Substitutions in an antibody Fv against a Halorhabdus SRPBCC family protein

The target, an SRPBCC family protein from Halorhabdus (possibly a single domain of it): MFTHEASICVGVPPGTGFAFLADPRNQVKITPGLVAVSATPPEDGFATRYQYELAGVTLSGQLTDSLRRPPTRLVRSLSGALDGTVRYRLTATGNGTRITCAMAIRVPRAVLNAVPTAVVETRVEQEVTATLSTLQSYLEH

The starting antibody Fv, heavy and light variable domains: VH: QVQLQQPGAELVKPGASVRLSCKASGYKLTLDSAYWVRQRPGQGLQSIGGIVSLNDYTNFNERFKTKATLTVDKSSSIAYLQLNSLTSEDSAVYYCTRLSIDYSGSIDFYWGQGTLVTVSA VL: DIQMTQTTSSLSASLGDRVTISCRASQDIDNDLNWYQQKPDGTVKLLIYYASKLQSGVSSRFSGSGSGTDYSLTIKNLEQEDIATYFCQQFENPPYTFGGGTKLEIK

The two are predicted to dock like this:
């Protein structure tokens, strides 16, 4: 299990931040390794197929929103080639919102055969950091 | 479906170098890795090595460690295999490949169509 | 590097036959092994992954078995389209090396 959590402050209300994150197509825009999503939501949930690039491997699976609590909490569950969660918390501040992103994933053995564990650890840290910084850029511009 | 595009043929002189290209189509922007394989006429598949451009991680079959150089140009999404000091024994088809894992955990390599390298005087 | 050995370089059989192709690794590869078919035109197709799992769209006439260092591919009820060269490949450790191949001919 590879995990990382980070936070960033943005100059918009929590509802604006949540609305942006709620569309999984926006997740593609802010998350470097996420190559594509196919958005065909199921009737009893929100499910999207994903294509993700990790350590030189193309990984396919399904991304499902397992918790939507506007405007403060969003949890995305990953299944298929990856197994894990991406959790967002949005907390109002005096001048905007503090957004926390926590990623926790298990990767297939074939990925661990291809690269050292430290490469995967670094990539997960970079992914969370880049997601938050790019999210801030979209929300404030 | 991922497609790996390679030039069909290269004709080179002994002692020269050649740089073979591999471009992915159907991807969002980046070919950040490739695994290279060659096949000499009438012989089996030989793994040359692979490159993962994150941290510039490379691995080589010992037989090719001094013969080959692997690079990736992220801005153009092209992987390159450079072969040095060519001899007639390097005449072969050179394939680029990419590892993929699907929903079911199936592990496959996507294969380019290969580049025929002919080394002749 | 992990060495992969297919001791039988060519094999001749009749339509309807059952054949078994062997592959040996120089060390334990923990079932991290694929079987490929290469047709005479050069196209390469995955048949079996993780030593024994049949790839989607591949005939159930193909099966894989083995563990540790010793693996095999079995083809039953041979058909004309099975004329090809068959390769094993390990993906336990890079470089991902291949066996020398077994060329199957139908008499």
């Amino acid at each position: 299990m590879f995990t990382h959590e980070a936070s960033i402050c943005v100059g918009v209300p929590p509802g604006t931040g949540f609305a942006f994150l709620a569309d999984p197509r926006n997740q593609v825009k802010i998350t470097p390794g996420l190559v594509a999503v196919s958005a065909t939501p199921p009737e009893d949930g929100f499910a999207t197929r994903y294509q993700y690039e990790l350590a030189g491997v193309t990984l396919s699976g399904q991304l499902t929103d397992s918790l939507r609590r506007p405007p403060t909490r969003l949890v995305r569950s990953l299944s298929g080639a990856l197994d894990g969660t991406v959790r967002y918390r949005l907390t109002a501040t005096g001048n905007g919102t503090r957004i926390t992103c926590a990623m926790a994933i298990r990767v297939p053995r074939a990925v661990l055969n291809a690269v050292p564990t430290a490469v995967v650890e670094t990539r997960v840290e970079q992914e969370v950091t880049a997601t938050l910084s790019t999210l801030q850029s979209y929300l404030e511009h | 479906q991922v497609q790996l595009q390679q030039p069909g043929a290269e004709l080179v002189k002994p002692g020269a170098s050649v740089r073979l290209s591999c471009k992915a189509s159907g991807y969002k922007l980046t070919l950040d890795s490739a695994y290279w394989v060659r096949q000499r006429p009438g012989q089996g598949l030989q793994s040359i090595g692979g490159i993962v451009s994150l941290n510039d991680y490379t691995n080589f079959n010992e037989r090719f460690k001094t013969k080959a150089t692997l690079t990736v140009d992220k801005s153009s999404s092209i992987a390159y295999l450079q072969l040095n000091s060519l001899t007639s024994e390097d005449s072969a088809v050179y394939y680029c490949t990419r590892l993929s894992i699907d929903y079911s955990g199936s592990i496959d390599f996507y294969w380019g169509q290969g580049t025929l390298v002919t080394v002749s005087a | 590097d992990i060495q992969m050995t297919q001791t039988t370089s060519s094999l001749s059989a009749s339509l309807g036959d059952r054949v078994t192709i062997s592959c040996r690794a120089s060390q334990d590869i923990d079932n991290d092994l694929n079987w490929y078919q290469q047709k005479p035109d050069g196209t390469v197709k995955l048949l079996i992954y993780y030593a024994s799992k049949l790839q989607s769209g591949v005939s159930s006439r193909f099966s894989g078995s083995g563990s540790g260092t010793d693996y095999s591919l079995t083809i039953k009820n041979l058909e004309q389209e099975d004329i090809a060269t068959y390769f094993c490949q390990q993906f336990e450790n890079p470089p991902y090396t291949f066996g020398g191949g077994t060329k199957l001919e139908i008499k």

The site spans a target strand from Val57 to Gln62, the Ala55–Gly56 loop before it, neighbouring strand residues Arg49 and Glu53, and a largely helical stretch from Arg109 to Gln126. At the start, the antibody's CDR-H3 lies along the strand, CDR-H1 reaches Gly56 and the region around Val28, CDR-H2 covers a patch including Pro116 and Val119, and the light chain faces Arg109 to Ala114.

Antibody residues are numbered sequentially along each chain and labelled heavy-chain or light-chain; unlabelled residues are the target's. Each design is compared with the baseline, the best sequence so far. All structures and binding effects here are model predictions, not experimental findings.

Heavy-chain Y35F + Y57F is, by prediction, probably a neutral change. Each substitution removes a hydroxyl and keeps the ring. Heavy-chain residue 35 only grazes the target, at Ala114 before and Gly56 after. In CDR-H2, heavy-chain Tyr57 rests against Pro116, whereas phenylalanine just brushes Ala114. Neither hydroxyl seems important, and the baseline stays.

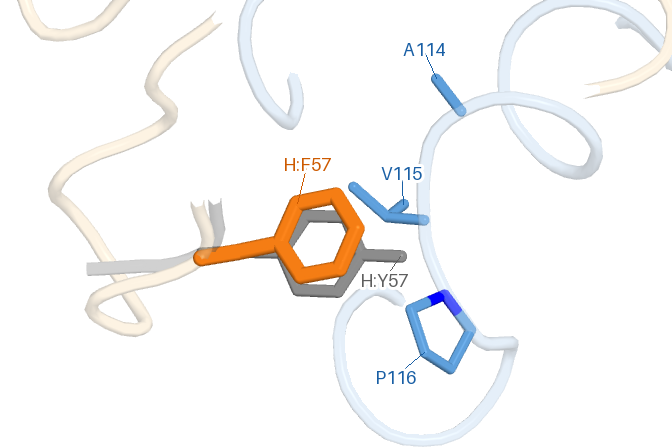
Heavy-chain Y57F beside Ala114, Val115 and Pro116, with the old side chain gray, the new one orange and target residues blue. These views use one predicted model apiece and draw its polar contacts as dashes; the description keeps to bonds found in a majority of the models.

The sequence containing heavy-chain R98Y + light-chain D32Y is predicted to bind far more loosely. In the baseline, heavy-chain Arg98 forms a salt bridge with Glu53 and a hydrogen bond with Thr58, while light-chain Asp32 pairs with Arg109 and hydrogen-bonds to Asn113. The variant has no reliable bound structure to inspect. Uncharged tyrosine can replace neither salt bridge, a likely reason, though the cost cannot be divided between the substitutions. Both are dropped.

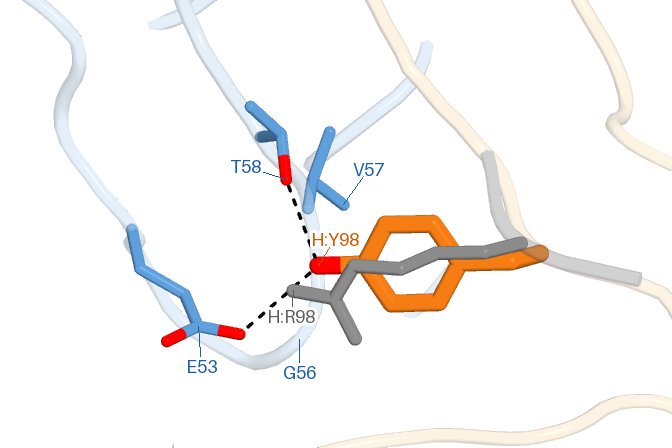
Heavy-chain R98Y with Glu53, Gly56, Val57 and Thr58.

Taken together, heavy-chain Y103E + light-chain N93S appears to favor binding strongly in the model. Heavy-chain Tyr103, in CDR-H3, only skims Arg49 and the surface around Ser60 and Ala81. Glutamate forms a salt bridge with Arg49 and sits against Gly61. Light-chain residue 93 has no lasting target contact in either form. Elsewhere, heavy-chain Asp32 is no longer close to the like-charged Glu53, and heavy-chain Ile107 leaves Ala110. The new charge pair is the most plausible source of the gain, although it is not tested alone. This design becomes the baseline.

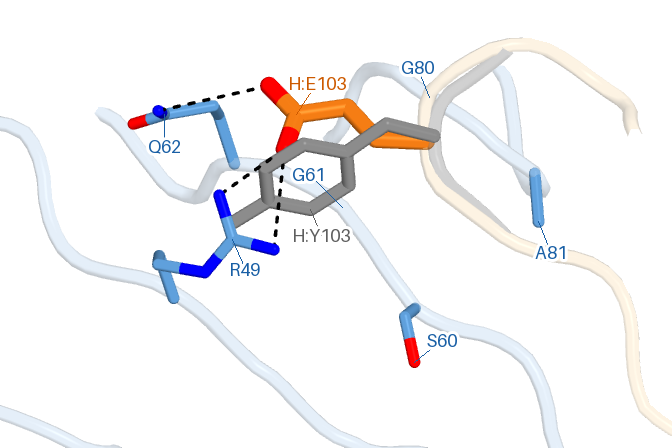
Heavy-chain Y103E with Arg49, Ser60, Gly61 and Ala81.

Predicted affinity following heavy-chain V52M + light-chain D32A decreases relative to the baseline. Methionine at heavy-chain position 52 lies against Ala55 and Val115, just as valine does. Light-chain Ala32, however, gives up the Arg109 salt bridge and the Asn113 hydrogen bond, retaining only a faint touch on Arg109. Losing the carboxylate is the likelier cause, and a hydrogen bond gained between heavy-chain Arg98 and Thr58 does not appear to compensate. The baseline is retained.

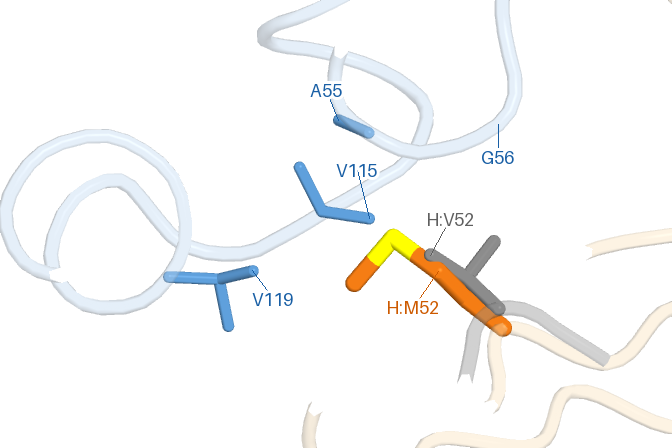
Heavy-chain V52M with Ala55, Gly56, Val115 and Val119.

Modelled binding after light-chain D32S + Y50F is worse than that of the baseline. Light-chain Ser32 can hydrogen-bond to Arg109, but it has no charge and loses Asn113. Light-chain residue 50, in CDR-L2, is marginal as either tyrosine or phenylalanine. Read alongside the alanine design, this suggests that polarity alone is not enough opposite Arg109 and that the negative charge matters. Neither substitution is kept.

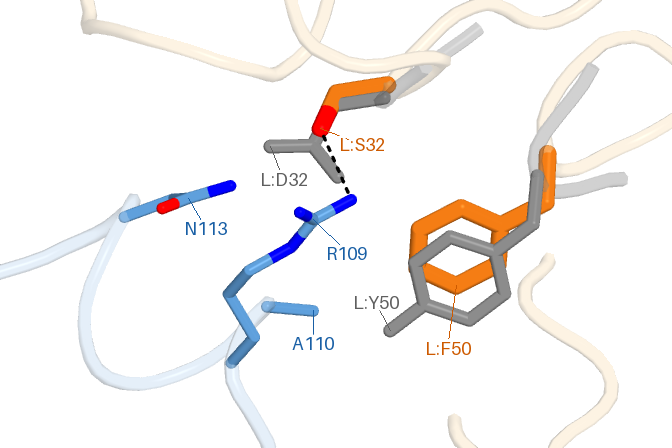
Light-chain D32S + Y50F with Arg109, Ala110 and Asn113.

With heavy-chain S33Q + light-chain Y96L, predicted binding suffers badly. Heavy-chain Ser33, in CDR-H1, sits against Gly56 and hydrogen-bonds to its backbone. Light-chain Tyr96 lightly touches Ala110, Asn113 and Ala114. The model cannot place the variant with confidence. Glutamine may be too long for a position so near the target's backbone, but losing the light-chain ring could also contribute. The pair is discarded.

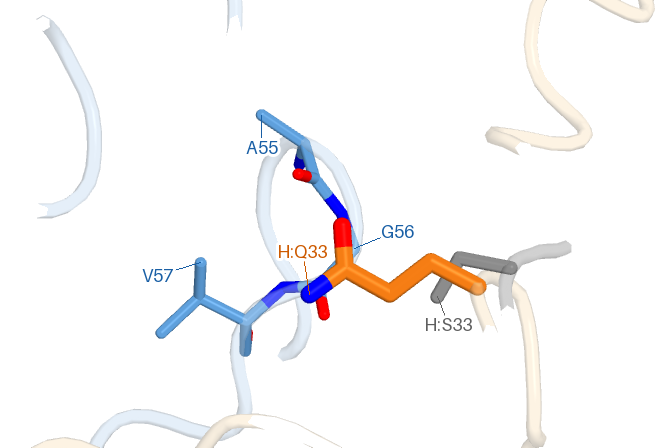
Heavy-chain S33Q, laid onto the earlier design's pose, with Ala55, Gly56 and Val57.

Heavy-chain L54S + I101M gives, by prediction, probably a worse binder. Heavy-chain Leu54 lies against Val119 and Arg123 on the helix, and the small, polar serine hardly reaches Val119. Heavy-chain Met101 preserves isoleucine's backbone hydrogen bonds to Thr58 and Ser60 and its packing with Leu59, Ala81 and Pro108, but loses Val57. Other contacts shift too, with heavy-chain Asp32 returning toward Glu53. Both substitutions reduce nonpolar contact, so either could be responsible, and neither goes forward.

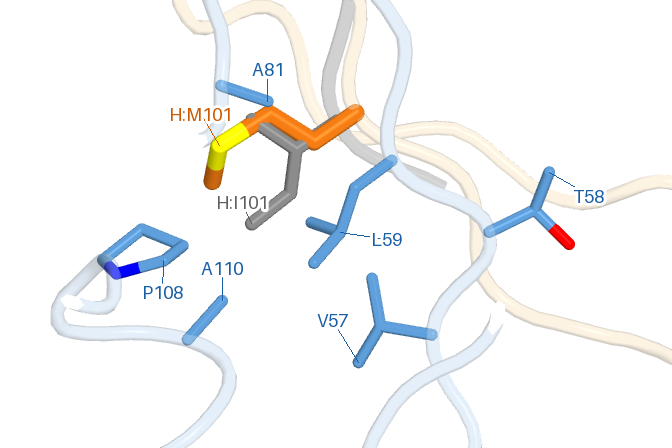
Heavy-chain I101M with Val57, Leu59, Ala81 and Pro108.

The sequence containing light-chain D30E is expected to bind with roughly unchanged tightness. This CDR-L1 residue makes a salt bridge and a backbone hydrogen bond with Arg109 as either aspartate or glutamate. The long, flexible arginine can presumably accommodate the extra methylene. The baseline keeps aspartate.

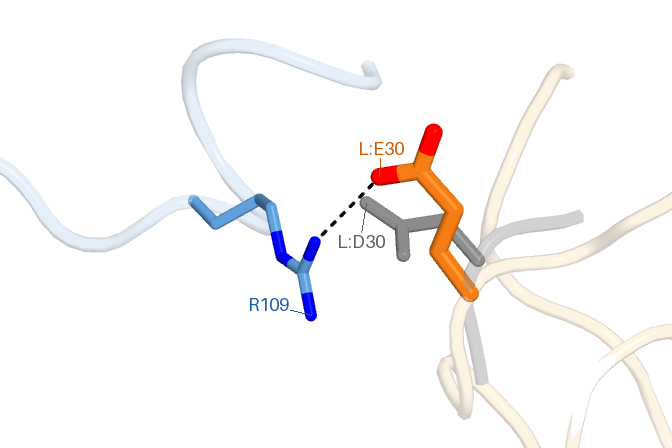
Light-chain D30E beside Arg109.

Taken together, heavy-chain L99Y + light-chain P94D appears to disfavor binding strongly in the model. Heavy-chain Leu99 rests on Val57 while its backbone pairs with that of Thr58, and light-chain Pro94, in CDR-L3, nestles against Asn113 and Ala114. No dependable complex emerges for the variant. Tyrosine might crowd the strand pairing, and aspartate would put a charge against a small nonpolar side chain, but both explanations are inferences. The baseline stands.

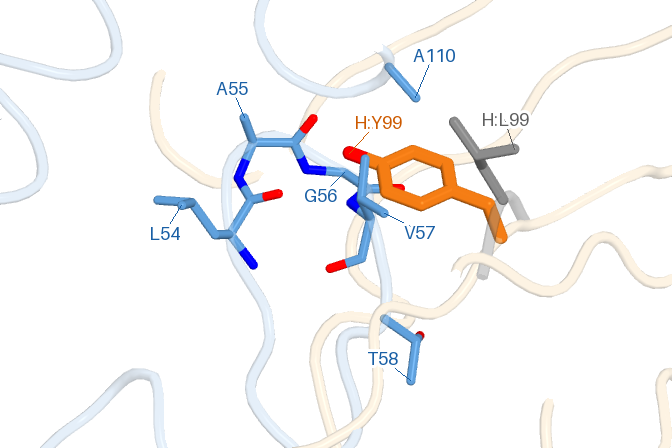
Heavy-chain L99Y, laid onto the earlier design's pose, with Gly56, Val57 and Thr58.

Predicted affinity following heavy-chain S33G increases over the baseline. Glycine gives up serine's hydrogen bond to Gly56 and makes little contact itself. Its neighbour, heavy-chain Asp32, now hydrogen-bonds to the backbone of Ala55 and Gly56, although it also comes near Glu53, and heavy-chain Tyr27 leaves Val35. Removing the side chain probably gives CDR-H1 the room or flexibility to settle against the target loop, so the benefit shows up one residue away. This design is the new baseline.

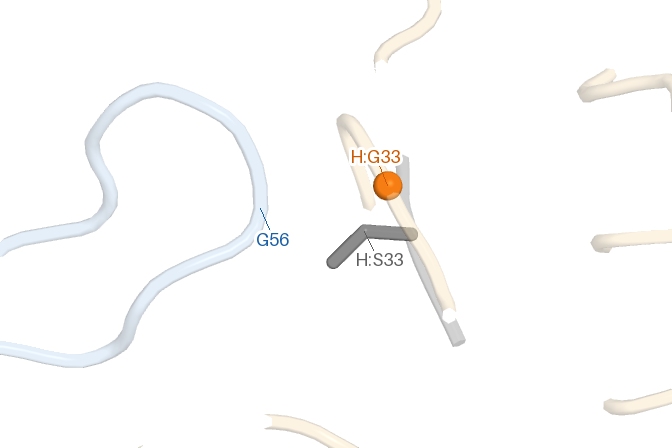
Heavy-chain S33G beside Gly56.

Modelled binding after heavy-chain D32L + light-chain F91Y is far worse than that of the baseline. There, heavy-chain Asp32 holds the Ala55–Gly56 backbone and forms a salt bridge with Arg123; leucine makes no stable contact. Light-chain Phe91 hydrogen-bonds through its backbone to Asn113, which tyrosine only brushes. Removing an acid near Glu53 might look helpful, but the polar contacts seem to be worth more than the relief from repulsion. The light-chain loss may add to the cost, and both substitutions are dropped.

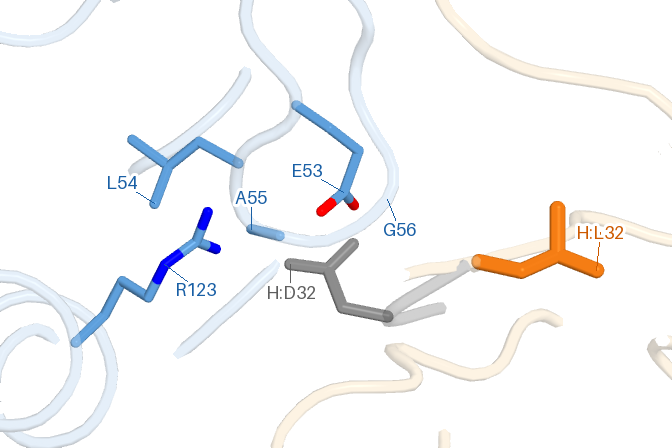
Heavy-chain D32L with Glu53, Ala55, Gly56 and Arg123.

With heavy-chain N55T, predicted binding is essentially unaffected. This CDR-H2 residue sits at the fringe of the interface, grazing Thr122 as asparagine and Val119 as threonine. Exchanging small polar side chains here seems to matter little, and the baseline is unchanged.

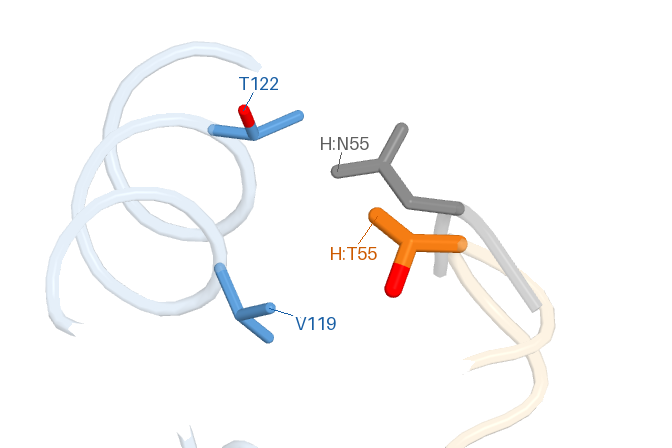
Heavy-chain N55T with Val119 and Thr122.

Heavy-chain D32V + light-chain D32W gives, by prediction, probably a much worse binder. The variant yields no trustworthy pose. Valine cannot make the heavy-chain aspartate's side-chain bonds near Ala55, Gly56 and Arg123, and tryptophan puts a bulky, uncharged ring where the light-chain aspartate meets Arg109 and Asn113. The result agrees with the earlier replacements at both positions without separating their effects. Both aspartates stay.

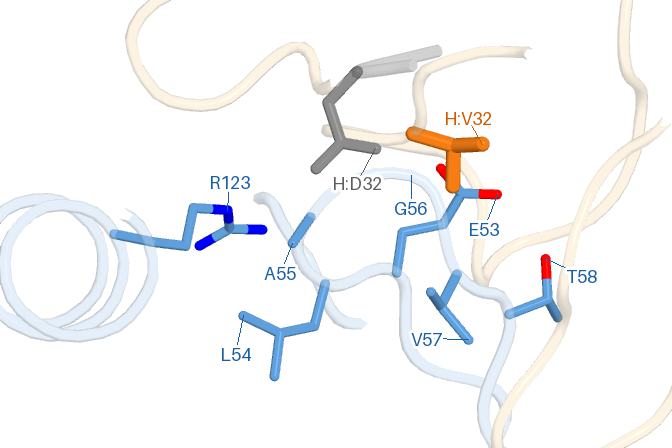
Heavy-chain D32V, laid onto the earlier design's pose, with Glu53, Ala55, Gly56 and Arg123.

The sequence containing heavy-chain S100R + light-chain P94V is predicted to bind more tightly. Heavy-chain residue 100 scarcely meets Thr58 as either serine or arginine. Light-chain Val94 keeps proline's contact with Ala114 but not that with Asn113. These direct contacts do not explain the gain. It may be indirect: heavy-chain Arg98 now lies against Val57 and hydrogen-bonds to its backbone, and heavy-chain Tyr27 regains Val35, though heavy-chain Tyr57 loses Val115. Both substitutions enter the baseline, with neither singled out for credit.

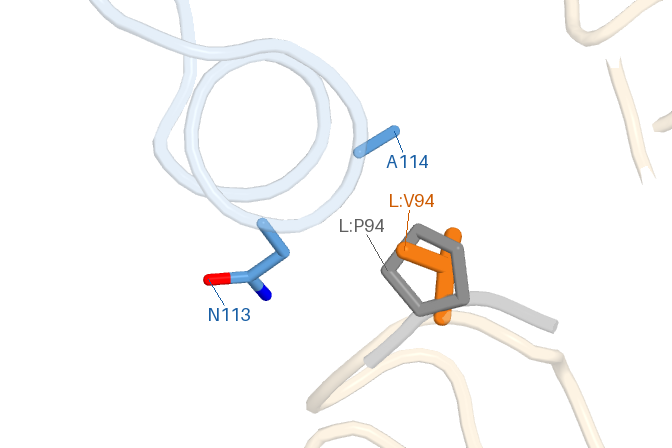
Light-chain P94V with Asn113 and Ala114.

Taken together, heavy-chain G33F + D102L appears to disfavor binding strongly in the model. Where glycine hardly touches Gly56, heavy-chain Phe33 presses against Gly56 and Ala114. Meanwhile heavy-chain Asp32 loses its hold on the Ala55–Gly56 backbone, despite gaining a salt bridge to Arg123, and heavy-chain Val52 shifts from Ala55 to Val119. Heavy-chain residue 102 remains peripheral near Ser60 and Ala81. The ring probably wedges the loops apart, consistent with the glutamine and glycine designs, though the leucine's effect is not isolated. The baseline is kept.

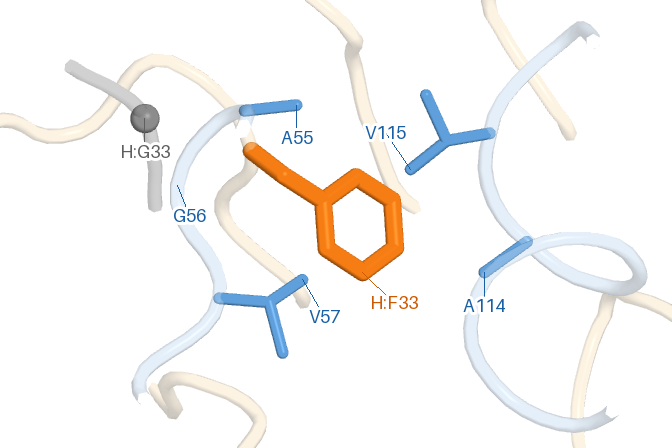
Heavy-chain G33F with Ala55, Gly56 and Ala114.

The best design overall carries heavy-chain S33G + S100R + Y103E and light-chain N93S + P94V. It has a confidently modelled interface and is predicted to bind far better than the start.

Its sequence: VH: QVQLQQPGAELVKPGASVRLSCKASGYKLTLDGAYWVRQRPGQGLQSIGGIVSLNDYTNFNERFKTKATLTVDKSSSIAYLQLNSLTSEDSAVYYCTRLRIDESGSIDFYWGQGTLVTVSA VL: DIQMTQTTSSLSASLGDRVTISCRASQDIDNDLNWYQQKPDGTVKLLIYYASKLQSGVSSRFSGSGSGTDYSLTIKNLEQEDIATYFCQQFESVPYTFGGGTKLEIK

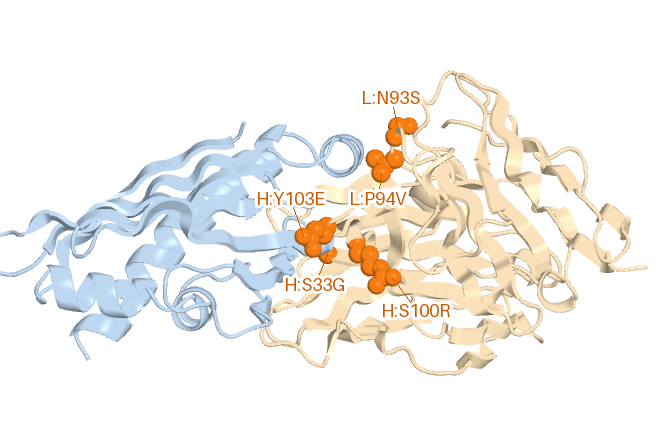
The whole final complex, with the target pale blue, the antibody pale orange and side chains that differ from the start as orange spheres.

The predictions favor a binder that pairs its backbone with the target strand at Thr58 and Ser60 and covers the adjoining nonpolar surface, as heavy-chain Leu99 and Ile101 do. Around that core they favor complementary charges: heavy-chain Arg98 for Glu53, heavy-chain Glu103 for Arg49, and light-chain Asp32 for Arg109, with either acid tolerated at light-chain position 30. At the Ala55–Gly56 loop, they favor glycine at heavy-chain position 33 beside a hydrogen-bonding Asp32. The helical surface appears to suit moderate nonpolar side chains, with heavy-chain Leu54 against Val119 and light-chain Val94 against Ala114.

The changes to avoid, judged mostly from paired substitutions, are neutralizing either chain's Asp32 or heavy-chain Arg98, adding bulk at heavy-chain position 33 or 99, and placing small polar or charged groups on those nonpolar patches. Conservative changes at heavy-chain positions 35, 55 and 57 are predicted to make little difference.